# Substitutions in an antibody Fv against a CENP-V/GFA domain-containing protein

The starting design is an antibody Fv modelled against a eukaryotic CENP-V/GFA domain-containing protein. Its heavy CDR-H1 and CDR-H2 lie across the target's strands and neighbouring helices, while CDR-H3 and the light chain mostly meet loops.

Target sequence: MEGLVTHKGGCHCGRVRWEVDAPASVVVLECNCSNCAMRRSTSFIVPEARFRLQPGSEEWLSLYTFGTHQAKHLFCKVCGICSYYKPRSIPDGVSVTVHCVDPGTLRDVQVKCFDGKNWEASLAASDISKLSKEEN

Starting design: VH: QVQLVQSGAEVKKPGSSVKVSCKASGGTFRHTDIHWVRQAPGQGLEYLGYIFFLPSHTNYNEKFKGRVTITADKSTSTAYMELSSLRSEDTAVYYCARLGTGRGDTGLYYWGQGTMVTVSS VL: DVVMTQSPLSLPVTLGQPASISCRSSQSLLYDDGNDYLYWFQQRPGQSPRRLIYKVSNRSSGVPDRFSGSGSGTDFTLKISRVEAEDVGVYYCMQGLQLPLTFGQGTKLEIK

Modelled complex:
């Protein structure tokens, strides 16, 4: 298994905090779907088992869904930052906003842009699952 | 593996309420939906709504709005569906269900065993 | 609500023969991600529904390859290439594009 680092992060005001185990070098996805484009979402995907929400953070989350309602967009209800969300295409994954990771643990960030209409196909065709989504 | 285990059968009088539980095990359930579907005897499947566990968020079929309440206890990974003001036509098997967990594997994949609710005077 | 209409509602079939079930939706199930959100379920007597097919043509784990799905937009088909005794039950299509999720009326498959 590739070396994993515990990254800490959260929203701007600190009410939503989490830890995530991921490589020091991650591949992030920049999606042009309507919601992602409006908030400039740039995220990497990890298995949910590697993501740990700090106790007490859940009361500060606000949920937004649209379309099929399968993607779960999670915002801090005070500062408005979406520091992570649950993607439609990867039901067992969590998308972590790379800019919400605390400084000091990420080494390299490679950005890839995907067409929101072809998100699942683009993700499946890339090496991102090797870097972000591991076997459960 | 993911398993959904529901509470036992209930017999209720018209006008009362019923609360069915659905305990999830065998996976990570903090960021997941539990959906509720019912089936009257000899009839097809009818959707009631869902709850997302964290944060707790519900979406109800408008047909049942005002009568259905879906809740969750994330410490026990258990969802609850409560249907109030019961009528004889609410007699049905009530199922909980969850989406698949693999890449692109959506839809209602995991199903509970069902809970028979009988409403009779 | 999206109305899902199945035909036939009753499908007697001889063992080893093919079977075909049609499902039509009142509006397109195609989402802007390129997927049609159409699902097929099997319910054997006395059991919970079992998902056979997700997003038109993808077989769930453990579903025999004699089951296949096809279609797009508003018209979808489930085919069983050679019906076996274990296939007896009721088959439902479901749309997953909009809430509330809605199901077809069911097709009861019986062995002649």
């Amino acid at each position: 298994m590739e070396g994993l680092v515990t990254h800490k992060g959260g929203c701007h005001c600190g009410r939503v905090r989490w830890e995530v185990d991921a490589p020091a070098s991650v591949v992030v996805l920049e999606c042009n779907c309507s919601n992602c484009a409006m908030r400039r979402s740039t995220s990497f995907i990890v298995p949910e088992a590697r993501f740990r929400l700090q106790p007490g953070s859940e009361e500060w989350l606000s949920l937004y869904t649209f379309g099929t309602h399968q993607a779960k967009h999670l915002f801090c209800k005070v500062c408005g930052i979406c520091s992570y969300y649950k993607p439609r295409s990867i039901p067992d994954g969590v998308s972590v906003t790379v800019h919400c990771v605390d400084p000091g643990t990420l080494r390299d960030v490679q950005v890839k842009c995907f067409d929101g209409k072809n998100w699942e196909a683009s993700l499946a065709a890339s090496d991102i699952s090797k870097l972000s989504k591991e076997e459960n | 593996q993911v398993q959904l285990v529901q509470s036992g059968a209930e017999v209720k009088k018209p006008g009362s309420s019923v609360k069915v539980s659905c305990k999830a095990s065998g996976g990570t359930f903090r960021h997941t939906d539990i959906h509720w579907v019912r089936q009257a005897p000899g009839q097809g499947l009818e959707y009631l709504g869902y709850i997302f566990f964290l944060p707790s968020h519900t979406n109800y079929n408008e047909k049942f709005k005002g009568r259905v309440t879906i809740t969750a206890d994330k410490s026990t990974s258990t969802a609850y569906m409560e249907l109030s003001s019961l009528r004889s036509e609410d007699t049905a098997v009530y199922y909980c269900a969850r989406l698949g967990t693999g890449r692109g594997d959506t839809g209602l994949y995991y199903w509970g065993q069902g809970t028979m609710v009988t409403v009779s005077s | 609500d999206v109305v899902m209409t199945q035909s036939p509602l009753s499908l007697p079939v001889t063992l080893g023969q093919p079977a075909s079930i049609s499902c039509r939706s009142s509006q397109s199930l195609l989402y802007d991600d390129g997927n049609d959100y159409l699902y097929w379920f099997q319910q054997r007597p006395g059991q919970s529904p079992r998902r056979l097919i997700y997003k038109v043509s993808n077989r769930s784990s453990g579903v025999p390859d004699r089951f296949s799905g096809s279609g797009s937009g508003t018209d979808f088909t489930l085919k069983i290439s050679r019906v076996e005794a274990e296939d007896v039950g009721v088959y439902y299509c479901m749309q997953g594009l909009q809430l509330p999720l809605t199901f077809g009326q069911g097709t009861k498959l019986e062995i002649k």

Residues are numbered sequentially along each chain, not by an antibody scheme. Heavy Phe52, Pro55 and His57 cover a patch formed by target Leu61, Leu63 and Leu74. Heavy Asp33 pairs with target Lys72, and the light chain reaches target Arg88 and Glu120. All structures and binding changes described here come from a computed assessment of each variant's interface, not from measurement.

1. How does heavy p.Arg30Tyr with light p.Asp32Ile/p.Gly34Thr compare with the start? It ranks lower, so the start remains the incumbent, the best design so far. Heavy Arg30 only grazes target Glu48, Arg52 and Leu53, and neither original light residue has a steady partner on the target. The variant cannot be placed reliably, so contacts do not explain the decline.

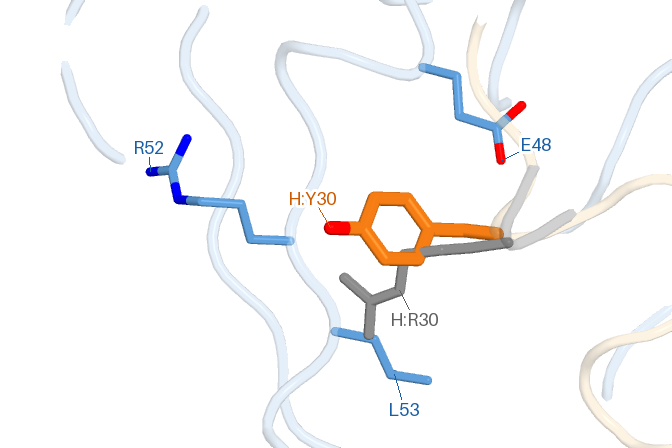
Heavy p.Arg30Tyr near target Glu48, Arg52 and Leu53, with the old side chain gray, the new one orange and target residues blue. Only one of the repeated predictions is pictured each time, with dashes for its possible hydrogen bonds; the description keeps to bonds found in a majority of the models.

2. What happens with heavy p.Thr28Asp and light p.Asp32Ile? The calculation disfavors the pair, and it is dropped. Heavy Thr28 rests against target Glu48, where an aspartate might be repelled, although the new binding geometry is uncertain. Light Ile32 appears in both variants so far and is also a suspect, but neither isolates it.

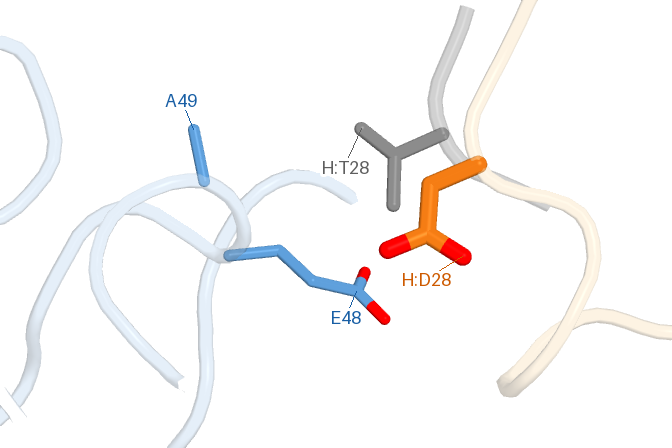
Heavy p.Thr28Asp beside target Glu48 and Ala49.

3. Where does heavy p.Thr28His/p.Pro55Trp with light p.Tyr37Thr rank? Lower than the start, which stays. Originally, heavy Thr28 touches target Glu48, heavy Pro55 nestles against target Leu61 and Leu74, and light Tyr37 lies on target Thr68 while hydrogen-bonding to target Arg88. Tryptophan may be too bulky, or threonine too short, but without a trustworthy pose both ideas are conjecture.

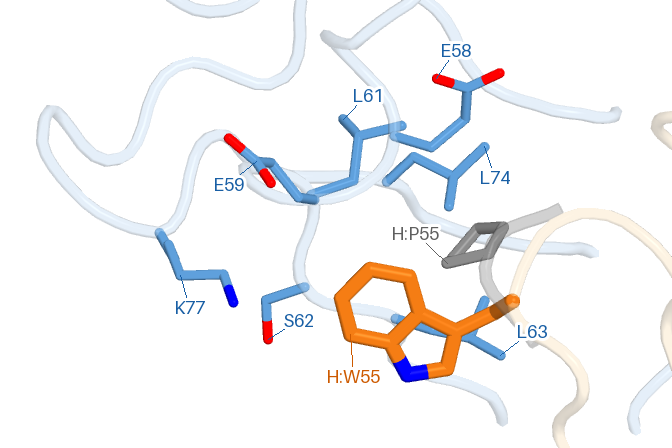
Heavy p.Pro55Trp among target Glu58, Leu61, Leu63 and Leu74.

4. What is the effect of heavy p.His31Tyr/p.Pro55Asn? It is predicted to be helpful, and this variant becomes the incumbent. Heavy His31 hydrogen-bonds to target Glu48, Tyr84 and Lys86. Tyrosine lies against all three but keeps only the bond to Tyr84, and it trades contact with target Phe51 for Leu74. Heavy Asn55 replaces proline's nonpolar contacts with a hydrogen bond to the backbone of target Leu61. Nearby, heavy Thr28 now hydrogen-bonds to target Glu48, and heavy Leu54 shifts from target Leu53 to Leu74. The larger ring may cover the strands better, though neither substitution can be credited alone.

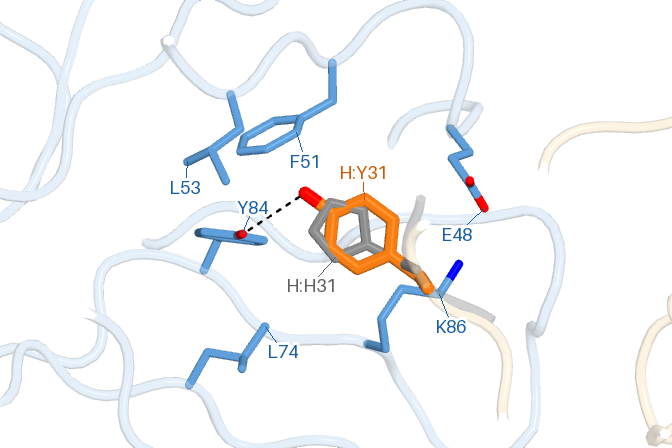
Heavy p.His31Tyr with target Glu48, Phe51, Leu74, Tyr84 and Lys86.

5. How does heavy p.Thr28Val/p.Leu99Phe with light p.Leu99Asp fare? It ranks about level with the incumbent and is not adopted. Heavy Val28 lacks the hydroxyl that bonds to target Glu48, while heavy Phe99 makes fuller contact with target Gln70. Light Asp99 stays against target His69, as leucine does, and adds a hydrogen bond to it. Gains and losses may cancel, or each may be small.

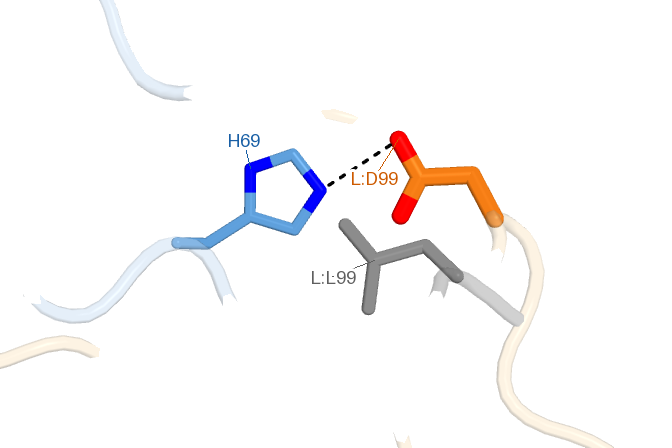
Light p.Leu99Asp next to target His69.

6. What does heavy p.Asn55Val do on its own? It is favored by the calculation and carried forward. The hydrogen bond to the backbone of target Leu61 gives way to contact with target Leu63. This isolated substitution suggests that a compact hydrophobic side chain suits the leucine patch better than a polar amide, even one with a bonding partner.

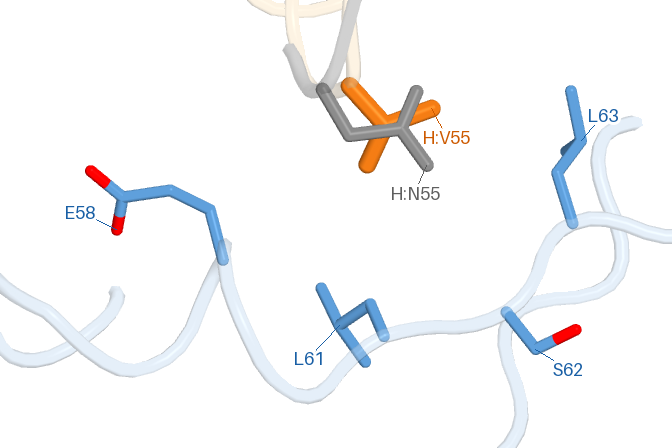
Heavy p.Asn55Val near target Glu58, Leu61, Ser62 and Leu63.

7. How does the calculation treat heavy p.Thr28Ser/p.Phe53Pro/p.Arg103Pro? The variant ranks higher and takes over as incumbent. Heavy Ser28 preserves the hydrogen bond to target Glu48, and heavy position 53 has no lasting target contact before or after. Heavy Pro103 gives up arginine's contacts with target Ala124 and Ser129 and merely brushes target Ser89, Pro91 and Leu123. Heavy Gly104 also loses its backbone bond to target Ser89. These contacts do not explain the gain; the prolines might restrict the loops to useful shapes.

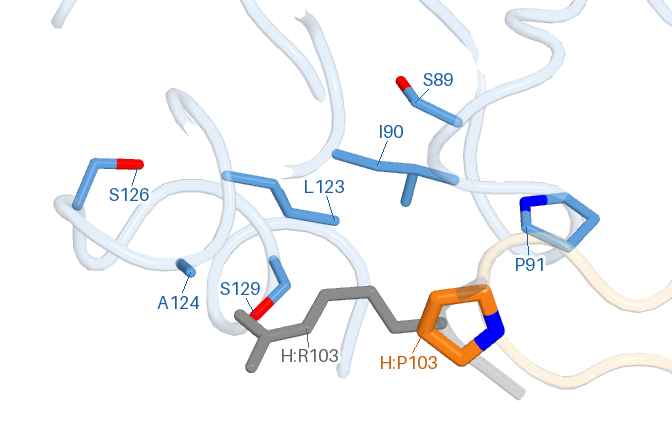
Heavy p.Arg103Pro with target Ser89, Pro91, Leu123, Ala124 and Ser129.

8. Does light p.Leu101Tyr alter the ranking? Hardly: it is predicted to be harmless, and the incumbent stands. Neither side chain engages the target consistently. Light Tyr37 loses its hydrogen bond to target Arg88, which suggests that this bond is dispensable here.

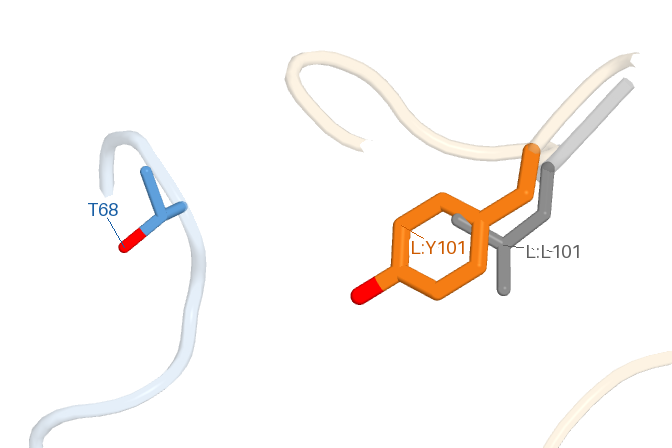
Light p.Leu101Tyr and target Thr68.

9. What comes of heavy p.Leu99Ile? The ranking is about unchanged, and leucine is retained. Leucine has no steady target contact in the incumbent, and its isomer only skims target Gln70 and Pro91. The backbone bond between heavy Gly104 and target Ser89 returns without evident benefit.

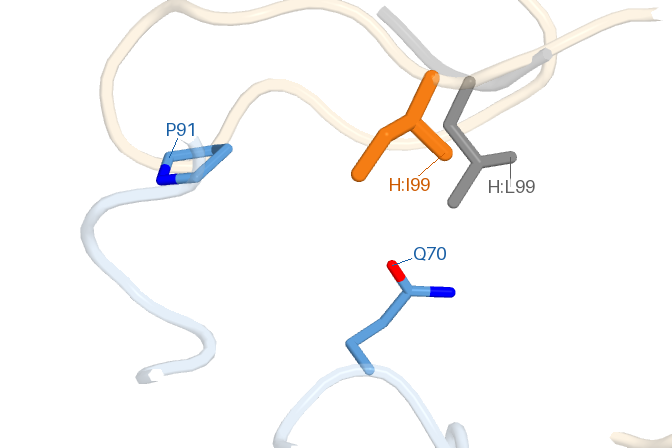
Heavy p.Leu99Ile near target Gln70 and Pro91.

10. Where does heavy p.Asp33Gly/p.Leu54Ile fall relative to the incumbent? It ranks far lower and is set aside. Glycine removes the salt bridge from heavy Asp33 to target Lys72. Heavy Ile54 keeps leucine's contact with target Glu58 but loses target Leu74. Either loss could matter, and this variant alone cannot separate them.

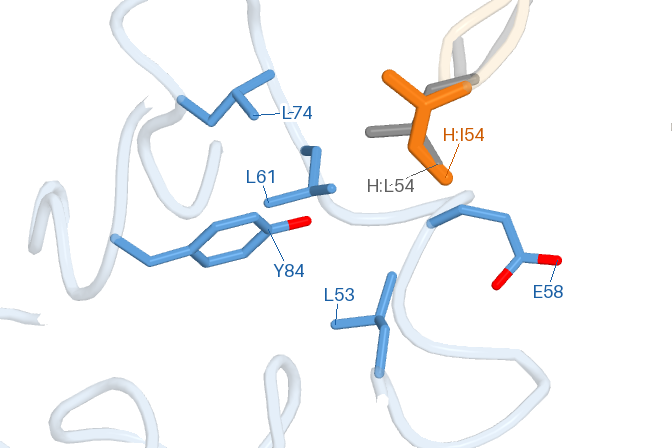
Heavy p.Leu54Ile among target Leu53, Glu58, Leu61, Leu74 and Tyr84.

11. And heavy p.Asp33Gly by itself? It is strongly disfavored, so aspartate stays. The salt bridge to target Lys72 again disappears, and glycine supplies no replacement contact. This substitution is sufficient for a large predicted loss, probably through the missing charge pair, although added loop flexibility could contribute.

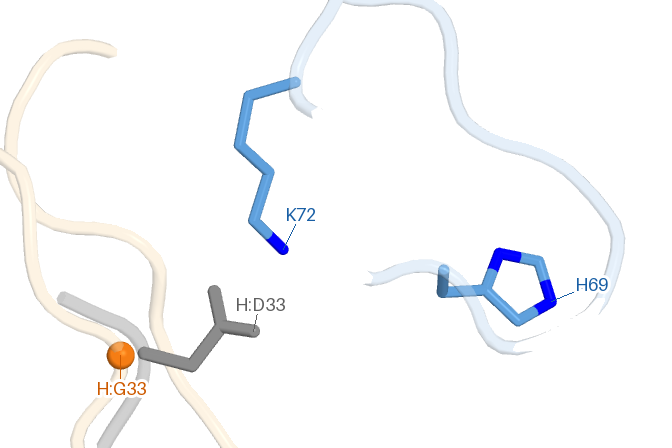
Heavy p.Asp33Gly beside target His69 and Lys72.

12. What is predicted for heavy p.Gly102Thr/p.Thr106Ile with light p.Tyr31Asp? The combination comes out roughly neutral and is not carried forward. Heavy position 102 still grazes target Pro91, and heavy position 106 still leans on target Gln70. Light Asp31 exchanges the ring's contacts with target Gly67 and Thr68 for a salt bridge to target Arg88, plausibly an even trade.

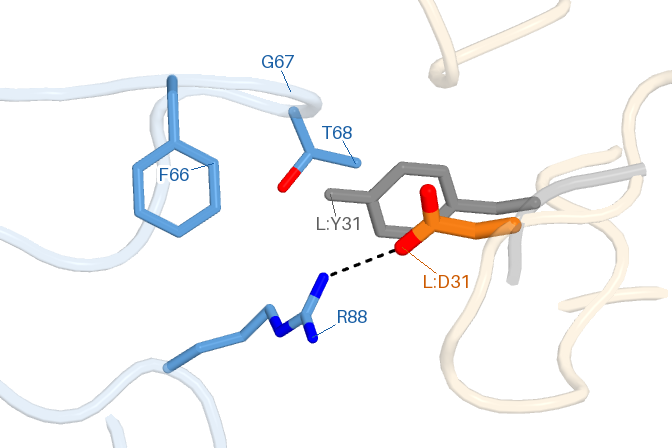
Light p.Tyr31Asp with target Phe66, Gly67, Thr68 and Arg88.

13. How does heavy p.Phe52Asp with light p.Tyr31Gln/p.Tyr37Trp perform? It is predicted to be very harmful, leaving the incumbent in place. Heavy Phe52 normally lies against target Leu63 and Lys72, while the light tyrosines cover target Gly67 and Thr68. Putting a carboxylate beside leucine could be costly, as could reshaping the light chain's aromatic surface. No dependable pose emerges to tell these apart.

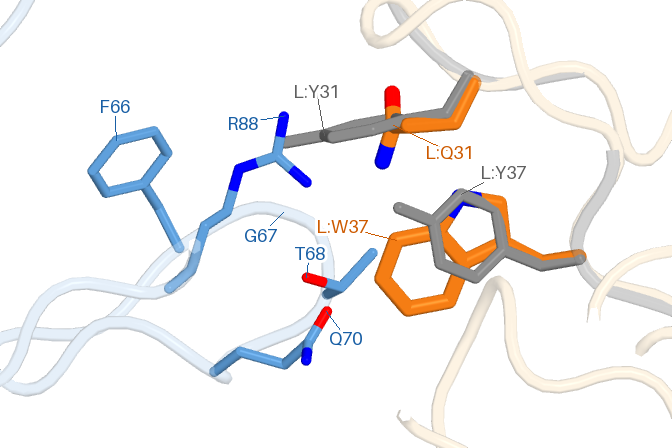
Light p.Tyr31Gln/p.Tyr37Trp, laid onto the earlier design's pose, with target Gly67, Thr68, Gln70 and Arg88.

14. What follows from heavy p.Pro103Met/p.Asp105Asn with light p.Tyr37Leu? The calculation disfavors this variant, and it is not kept. Heavy Met103 reaches target Leu123 and Ala124 more fully than proline, while heavy position 105 remains marginal. Light Leu37 scarcely reaches target Thr68 and loses the bond to target Arg88, and light Tyr31 slips off target Gly67. Since that bond seems dispensable in variant 8, losing the tyrosine ring or proline's rigidity is a likelier cause.

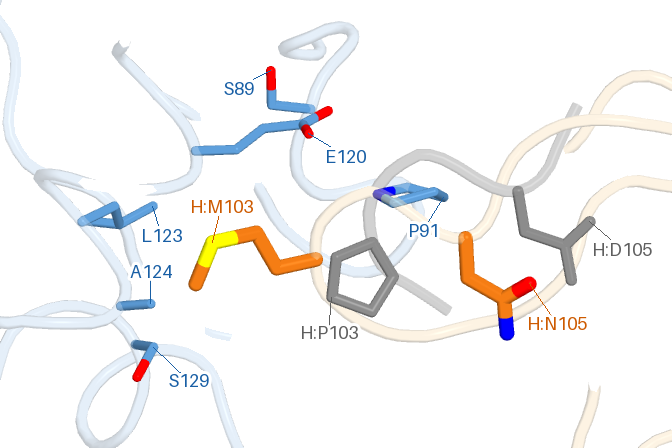
Heavy p.Pro103Met/p.Asp105Asn near target Ser89, Pro91, Leu123 and Ala124.

15. How does heavy p.Arg30Val/p.Phe52Met with light p.Leu97Asn compare? It ranks lower, and the incumbent holds. Heavy Arg30 forms a salt bridge with target Glu58 in the incumbent; valine loses it, though heavy Lys74 picks up that partner. Heavy Met52 still meets target Leu63 and Lys72, and light position 97 remains at the fringe of target Gly67 and Thr68. The missing arginine or aromatic ring may be responsible, but neither is tested alone.

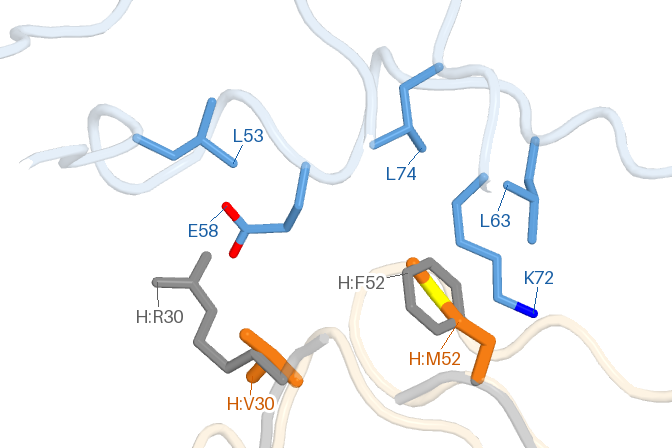
Heavy p.Arg30Val/p.Phe52Met with target Glu58, Leu63 and Lys72.

The best design overall is variant 7, which ranks far higher than the start and has a confidently predicted interface. It carries heavy p.Thr28Ser/p.His31Tyr/p.Phe53Pro/p.Pro55Val/p.Arg103Pro and an unchanged light chain.

Final design: VH: QVQLVQSGAEVKKPGSSVKVSCKASGGSFRYTDIHWVRQAPGQGLEYLGYIFPLVSHTNYNEKFKGRVTITADKSTSTAYMELSSLRSEDTAVYYCARLGTGPGDTGLYYWGQGTMVTVSS VL: DVVMTQSPLSLPVTLGQPASISCRSSQSLLYDDGNDYLYWFQQRPGQSPRRLIYKVSNRSSGVPDRFSGSGSGTDFTLKISRVEAEDVGVYYCMQGLQLPLTFGQGTKLEIK

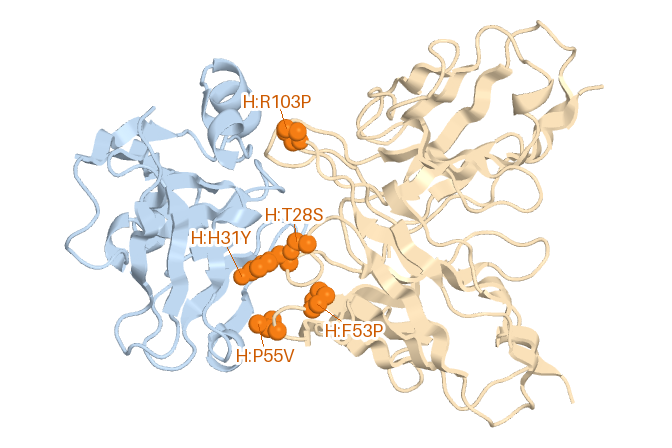
The whole final complex, with the target pale blue, the binder pale orange and side chains that differ from the start as orange spheres.

Against this target, the predictions favor hydrophobic coverage of the leucine patch, bordered by complementary charges. The clearest evidence supports a carboxylate at heavy 33, facing target Lys72, and compact, nonpolar valine over asparagine at heavy 55, against target Leu63. Combined substitutions give weaker support to heavy Tyr31 beside target Tyr84, an aromatic ring at heavy 52, heavy Arg30 opposite target Glu58, and prolines at heavy 53 and 103. On the light chain they point to Tyr37 against target Thr68. Light Asp33 and Lys55 pair with target Arg88 and Glu120, respectively, but are never varied.

The predictions leave some latitude at heavy 99, 102 and 106 and at light 31, 99 and 101. They argue most firmly against replacing heavy Asp33 with glycine. More tentatively, they discourage acids at heavy 28 or 52, a bulky ring at heavy 55, isoleucine at light 32, and giving up heavy Arg30 or light Tyr37.